Side-chain swaps in a minibinder against ribosomal RNA large subunit methyltransferase H

The target was ribosomal RNA large subunit methyltransferase H from Flavobacteriales.

Target sequence: MKLVLLACGKTQPAQLEPLIADFSKRIKRYLPFEIIYTRDLKFKGNTDPDFMRQKEGEVLLSQLQPQDQVWILDEAGRQFTSRGFAKRLQKAMNAGPKRLVLIIGGAYGFSQEVREKADFSLSLSEMTFNHQVVRLMAVEQLYRALSILRGDPYHND

Starting binder sequence: SSERAEFRSEIRRIARFLRRLLPDRPLETKRSAFKRVVKLQGESYGGDPAFEFTDEELDDLLREAD

Structure prediction before any mutation:
Amino acid sequence: MKLVLLACGKTQPAQLEPLIADFSKRIKRYLPFEIIYTRDLKFKGNTDPDFMRQKEGEVLLSQLQPQDQVWILDEAGRQFTSRGFAKRLQKAMNAGPKRLVLIIGGAYGFSQEVREKADFSLSLSEMTFNHQVVRLMAVEQLYRALSILRGDPYHND
Amino acid sequence: SSERAEFRSEIRRIARFLRRLLPDRPLETKRSAFKRVVKLQGESYGGDPAFEFTDEELDDLLREAD
Repeated sequence: MKLVLLACGKTQPAQLEPLIADFSKRIKRYLPFEIIYTRDLKFKGNTDPDFMRQKEGEVLLSQLQPQDQVWILDEAGRQFTSRGFAKRLQKAMNAGPKRLVLIIGGAYGFSQEVREKADFSLSLSEMTFNHQVVRLMAVEQLYRALSILRGDPYHND
Repeated sequence: SSERAEFRSEIRRIARFLRRLLPDRPLETKRSAFKRVVKLQGESYGGDPAFEFTDEELDDLLREAD
């Protein structure tokens, strides 16, 4: 199984980039992993947020394959303890999809079409995080879950 | 004021996260990332000074996050 983090937009703060890269390298020690960034979309300043959300959704869906297991990061999704998330990840891995795709939305959130495509919705916090900060949180949480499953000493209870 | 308290709590949580994330990384790298994160999180408040932190405040928050 390959693990894919699918993030909306290529623009990323230079200060966060080396931290995300380090966690990506750590995840790759456990299983095949990649981060896919969709192209940045240009909108006029008066563009309707619903239209922007729909266009972001179309680009995200274009990156999916028919047999993908699809998760979305959504503040309204299900929350877990670190060990609970590790168990959920292990269950998904045991099901044996070719890819598990975790989607991070853009600034405007997810379209209905993306939500309907998702097999599971995950929340990292009830609080709203900036979508670029969520990328760092996501790779750290994925690494933490894999370290728990492997019995490595990253996570402290 | 309740929004300020909630935001400050979130920033402390982020400071703890970054402090523990990469113990072998230079503190300046973590500080630079932390300042950027605080700025990104604060953008929804339209530049209100109540949601801005001085460099010294950010250093203290990051130091306290042992």

All structures and binding effects here were computed, and none was measured.

The first trial was R13M/V37D, and the predicted hold on the target was looser. Binder R13 had rested against target M127, and binder V37 against target L16 and V133. The variant could not be placed reliably. Putting a charged aspartate against two greasy side chains was plausibly costly, though the swaps were not tested separately.

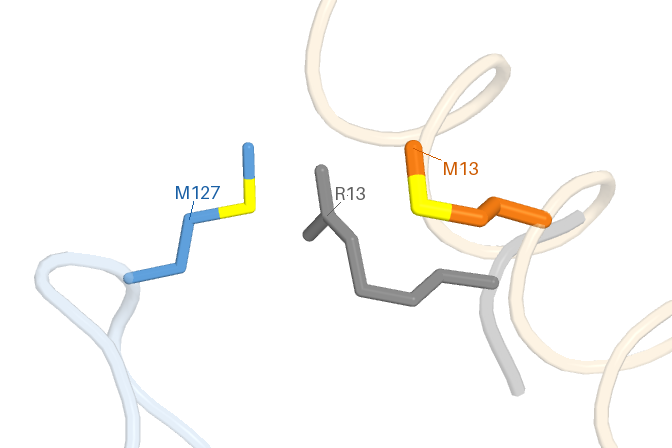
R13M laid onto the earlier design's pose near target M127, with the old side chain gray, the new one orange and the target residue blue. The close-ups each come from a single predicted structure, whose polar contacts are dashed; the text counts only contacts that most of the models share.

For S32N/L40Y, binding was expected to fall. On the binder's second helix, S32 had only grazed target Q15, while L40 sat against target N130 and V133. No trustworthy complex emerged, so it is only an inference that tyrosine was too bulky for the leucine's spot.

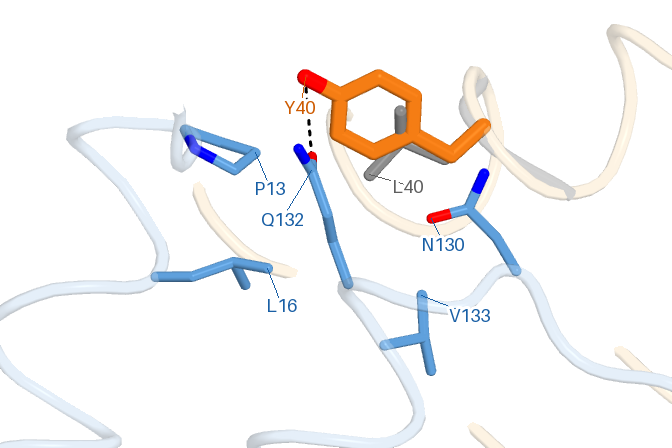
L40Y with target P13, L16, N130, Q132 and V133.

Carrying D24W/Q41S, the binder was predicted to bind less well than the running best, still the starting design. Binder loop residue D24 had hardly reached target R26, but binder Q41 lay against target F129 and hydrogen-bonded to the backbone of N130. The new arrangement was uncertain, though serine was probably too short to do both jobs.

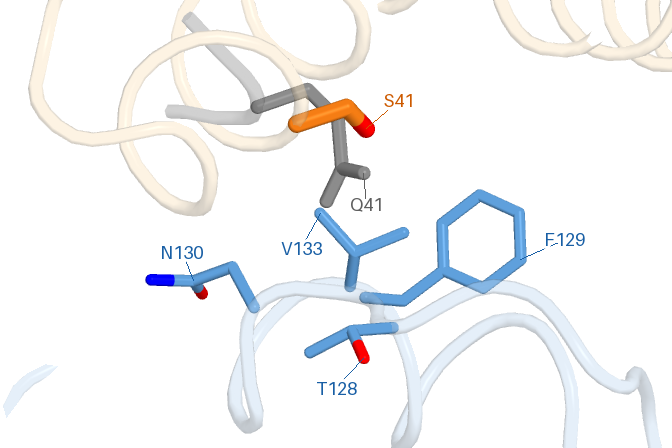
Q41S with target T128, F129, N130 and V133.

L22I/Q41R weakened the computed affinity. Binder L22 had leaned on target L19 and D22, and the variant had no dependable docking position. Isoleucine branches closer to the backbone than leucine, and arginine replaced the hydrogen-bonding amide of binder Q41 with a longer, charged group. Either could have spoiled the fit.

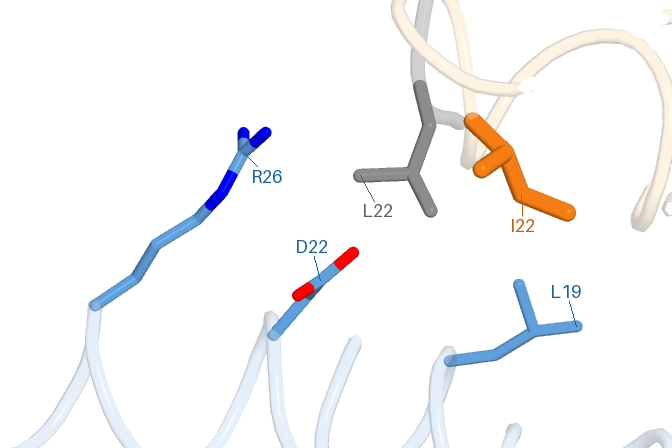
L22I with target L19, D22 and R26.

Next came I14L/L40V, and the modelled grip loosened. Binder I14 had touched target F129, and binder L40 had covered target N130 and V133. Both swaps kept the side chains hydrophobic, which suggests that shape or reach mattered, but the complex was too uncertain to show where.

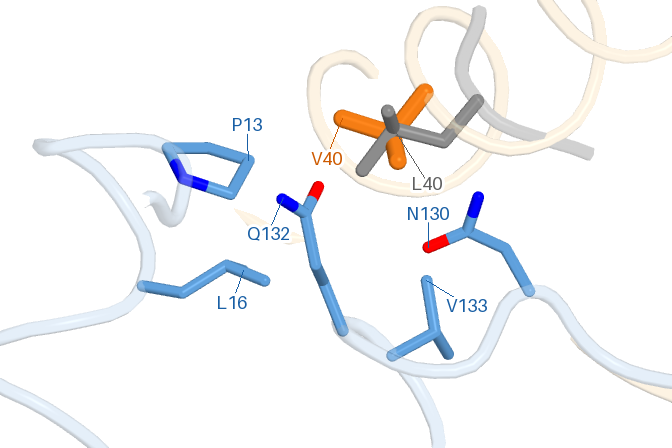
L40V with target P13, L16, N130, Q132 and V133.

With F17E/A33Y, the prediction was a drop in binding. Binder F17 had lain across target L136 and E140, while binder A33 just brushed target Q15, L16 and L19. The new contacts could not be established. Glutamate may have been repelled by target E140, and tyrosine may have crowded the space around the small alanine.

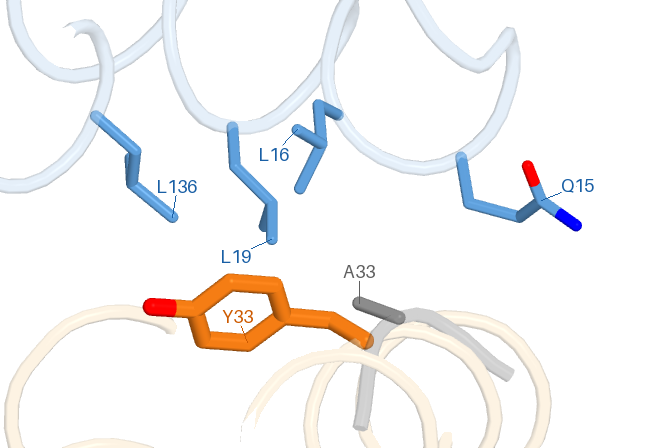
A33Y with target Q15, L16, L19 and L136.

With S9R/R13A, the binder was improved in predicted binding and became the running best. Binder S9 had no lasting contact, whereas R9 lightly touched target M127, and binder A13 kept the packing on M127 that arginine had supplied. Elsewhere, binder R25 picked up target L19, and binder L40 lost target V133. A compact nonpolar group may suit the methionine, but neither swap can take sole credit.

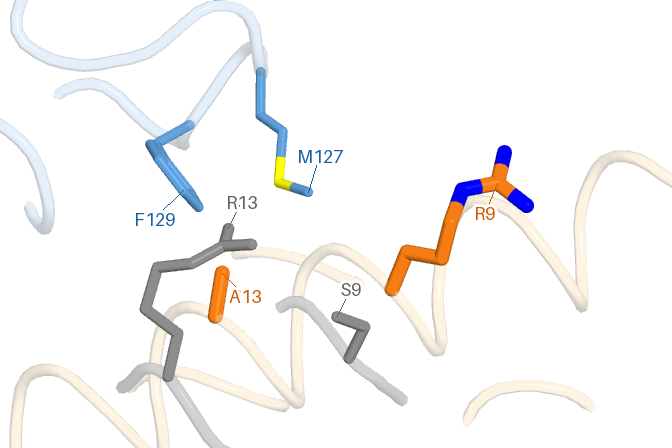
R13A and S9R with target M127 and F129.

A13K/Q41F sharply weakened the predicted affinity. In the running best, binder A13 met target M127, while binder Q41 touched target F129 and hydrogen-bonded to the backbone of T128 and N130. No reliable binding mode was found for the variant. Phenylalanine cannot make those side-chain bonds, and lysine put a long, charged group back at binder position 13, so both were plausible liabilities.

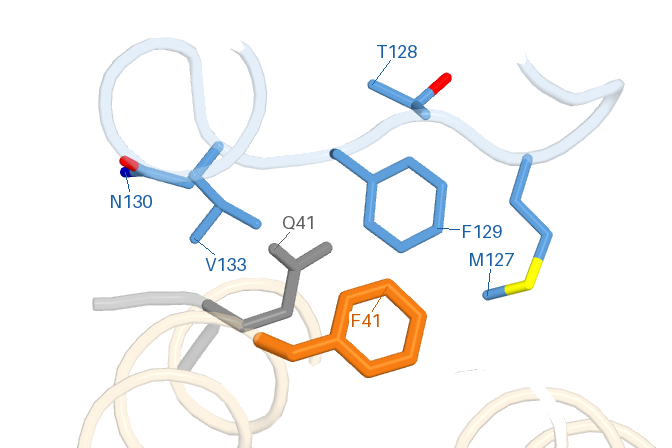
Q41F with target M127, T128, F129, N130 and V133.

The next trial was F17N/L22F, and the computed hold was much looser. Binder F17 had covered target L136, M137 and E140, and binder L22 had settled against target D22, F23 and R26. The variant's placement was unclear. Small, polar asparagine probably gave up much of the ring's packing, while phenylalanine may have been an awkward fit in the loop.

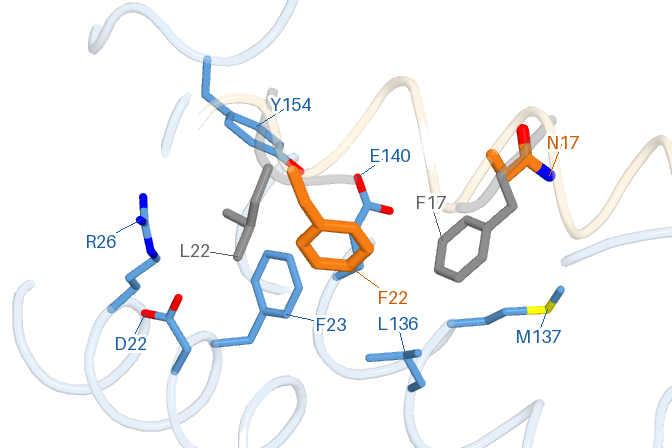
L22F and F17N laid onto the earlier design's pose, with target residues including D22, F23, L136, M137 and E140.

For I14L/L21I, binding was expected to rise, and both swaps were kept. Binder position 14 stayed on target F129. Binder I21 retained target F23, L136 and E140 but let go of L19. Binder L22 shifted from target D22 and F23 onto L19, which binder R25 released, and binder L40 regained target V133. This looked like a useful repacking of hydrophobic side chains. It also made L40V the likelier culprit in I14L/L40V, although the backgrounds differed.

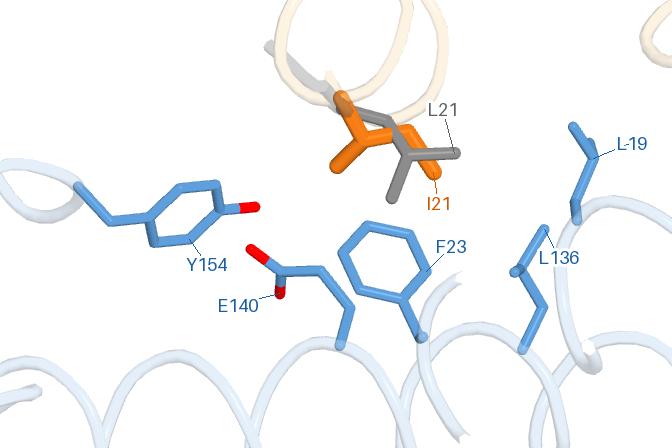
L21I with target L19, F23, L136, E140 and Y154.

Carrying I21V/A33P, the binder was heavily impaired in modelled binding. Binder I21 had reached target F23, L136 and E140, and binder A33 had skimmed target Q15, L16 and L19. There was no credible new complex to inspect. Valine would fill less space, and proline, lacking a backbone amide hydrogen, could have distorted the binder's second helix.

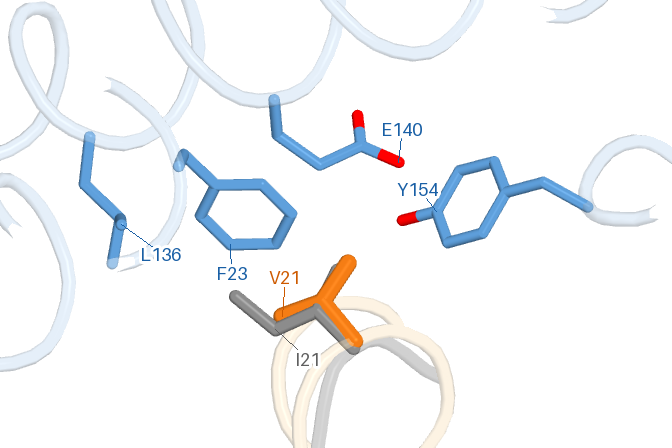
I21V with target F23, L136, E140 and Y154.

E10N/F17L greatly reduced the expected affinity. Binder E10 had made only glancing contact with target M127, T128 and F129, whereas binder F17 sat against target L136, M137 and E140. That makes loss of the broad aromatic ring the more natural explanation, although the swaps came together and the variant's position was unresolved.

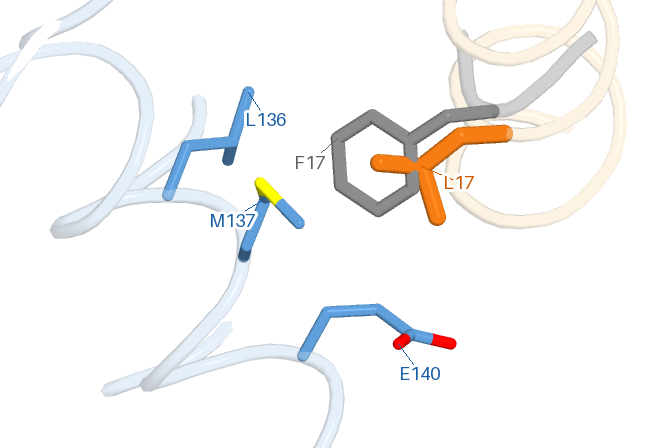
F17L with target L136, M137 and E140.

Then came R36I/V37L, and the predicted hold tightened, giving a new running best. Binder I36 kept the arginine's contacts with target P13 and Q15, while binder L37 kept target V133 but lost L16. Binder L40 gained packing on target P13 and a backbone hydrogen bond to N130, and binder R20 formed a salt bridge with target E140. Since the new contacts arose away from the swapped positions, the pair may have helped the whole binder seat better.

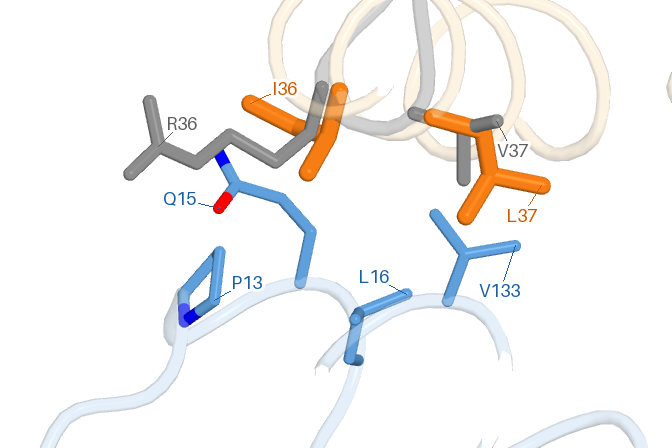
R36I and V37L with target P13, Q15, L16 and V133.

For S44N/D48G, binding was predicted to rise, and the pair was carried forward. Binder S44 had no consistent partner, but N44 rested on target N130 and hydrogen-bonded to it, as a longer side chain ending in an amide is well suited to do. Binder E10 also settled onto target M127. Binder position 48 had no stable contact before or after, so N44 offers the more visible explanation, though glycine could have helped through the loop.

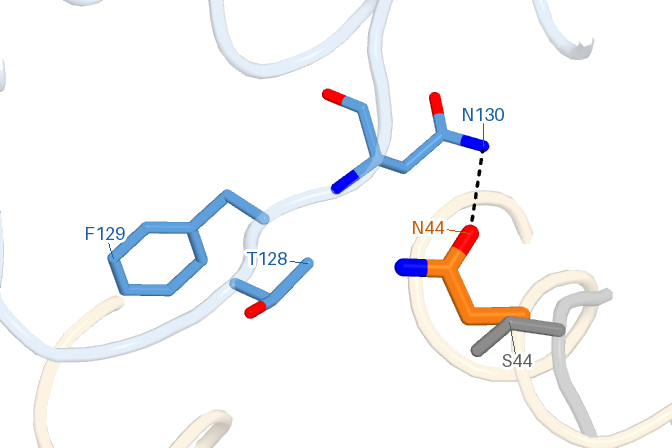
S44N with target T128, F129 and N130.

With R9T/I36Y, the binder fell far below the running best in computed binding. Binder position 9 grazed target M127 either way. Binder Y36 stayed on target Q15 and added a hydrogen bond to it, but lost the isoleucine's contact with target P13, while binder L37 picked up target L16. Nonpolar packing on the proline may have been worth more than these gains, but the contacts do not fully explain so large a drop.

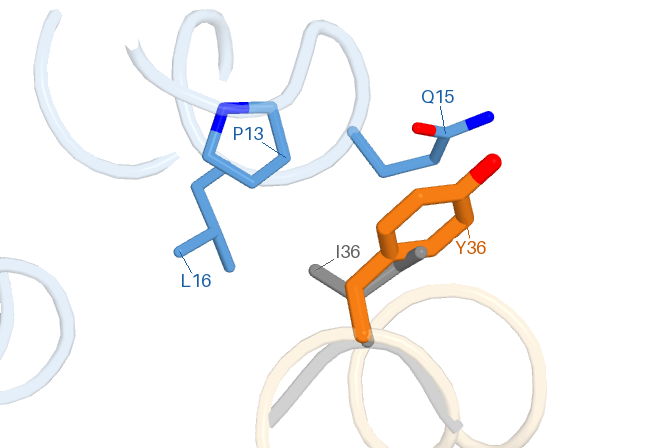
I36Y with target P13, Q15 and L16.

L14I/T29E left the predicted affinity about as it was, and the running best stayed in place. Both leucine and isoleucine at binder position 14 lay against target F129, which binder A13 now also reached. Binder position 29 made no persistent contact in either form. The two isomers seemed roughly interchangeable here, hinting that L21I mattered more in I14L/L21I.

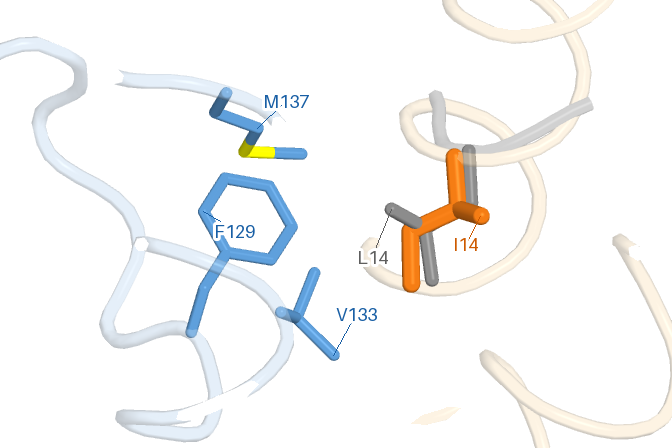
L14I with target F129, V133 and M137.

The best design overall was the one reached with S44N/D48G. It carried S9R/R13A/I14L/L21I/R36I/V37L/S44N/D48G and was predicted to bind far better than the start, with a confidently modelled interface.

Final binder sequence: SSERAEFRREIRALARFLRRILPDRPLETKRSAFKILVKLQGENYGGGPAFEFTDEELDDLLREAD

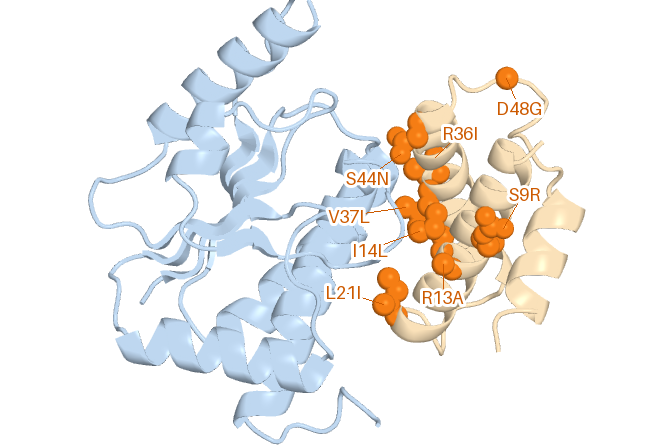
The whole final complex, with the target pale blue, the binder pale orange and side chains that differ from the start as orange spheres.

Against this target, the predictions favored a mostly hydrophobic face built from two helices, although the paired swaps make each position's preference an inference. On the binder's first helix, that meant a small A13 beside target M127, leucine or isoleucine at 14 on target F129, aromatic F17 across target L136, M137 and E140, and I21 against target F23 and E140. In the following loop, binder L22 covered target L19. On the second helix, aliphatic binder residues I36, L37 and L40 together covered target P13, Q15 and V133. Beside them, the predictions favored two amides, binder Q41 bonding to the backbone of target T128 and N130, and binder N44 bonding to N130.

The predictions went against every variant that replaced binder F17, L22, L40 or Q41, and against those with valine at 21, tyrosine or proline at 33, tyrosine at 36 or aspartate at 37. Binder R20 ended up near the like-charged target R144, a possible liability that went untested. Overall, they favored keeping the aromatic ring and the hydrogen bonds to the target's backbone while adjusting the shapes of the aliphatic side chains around them.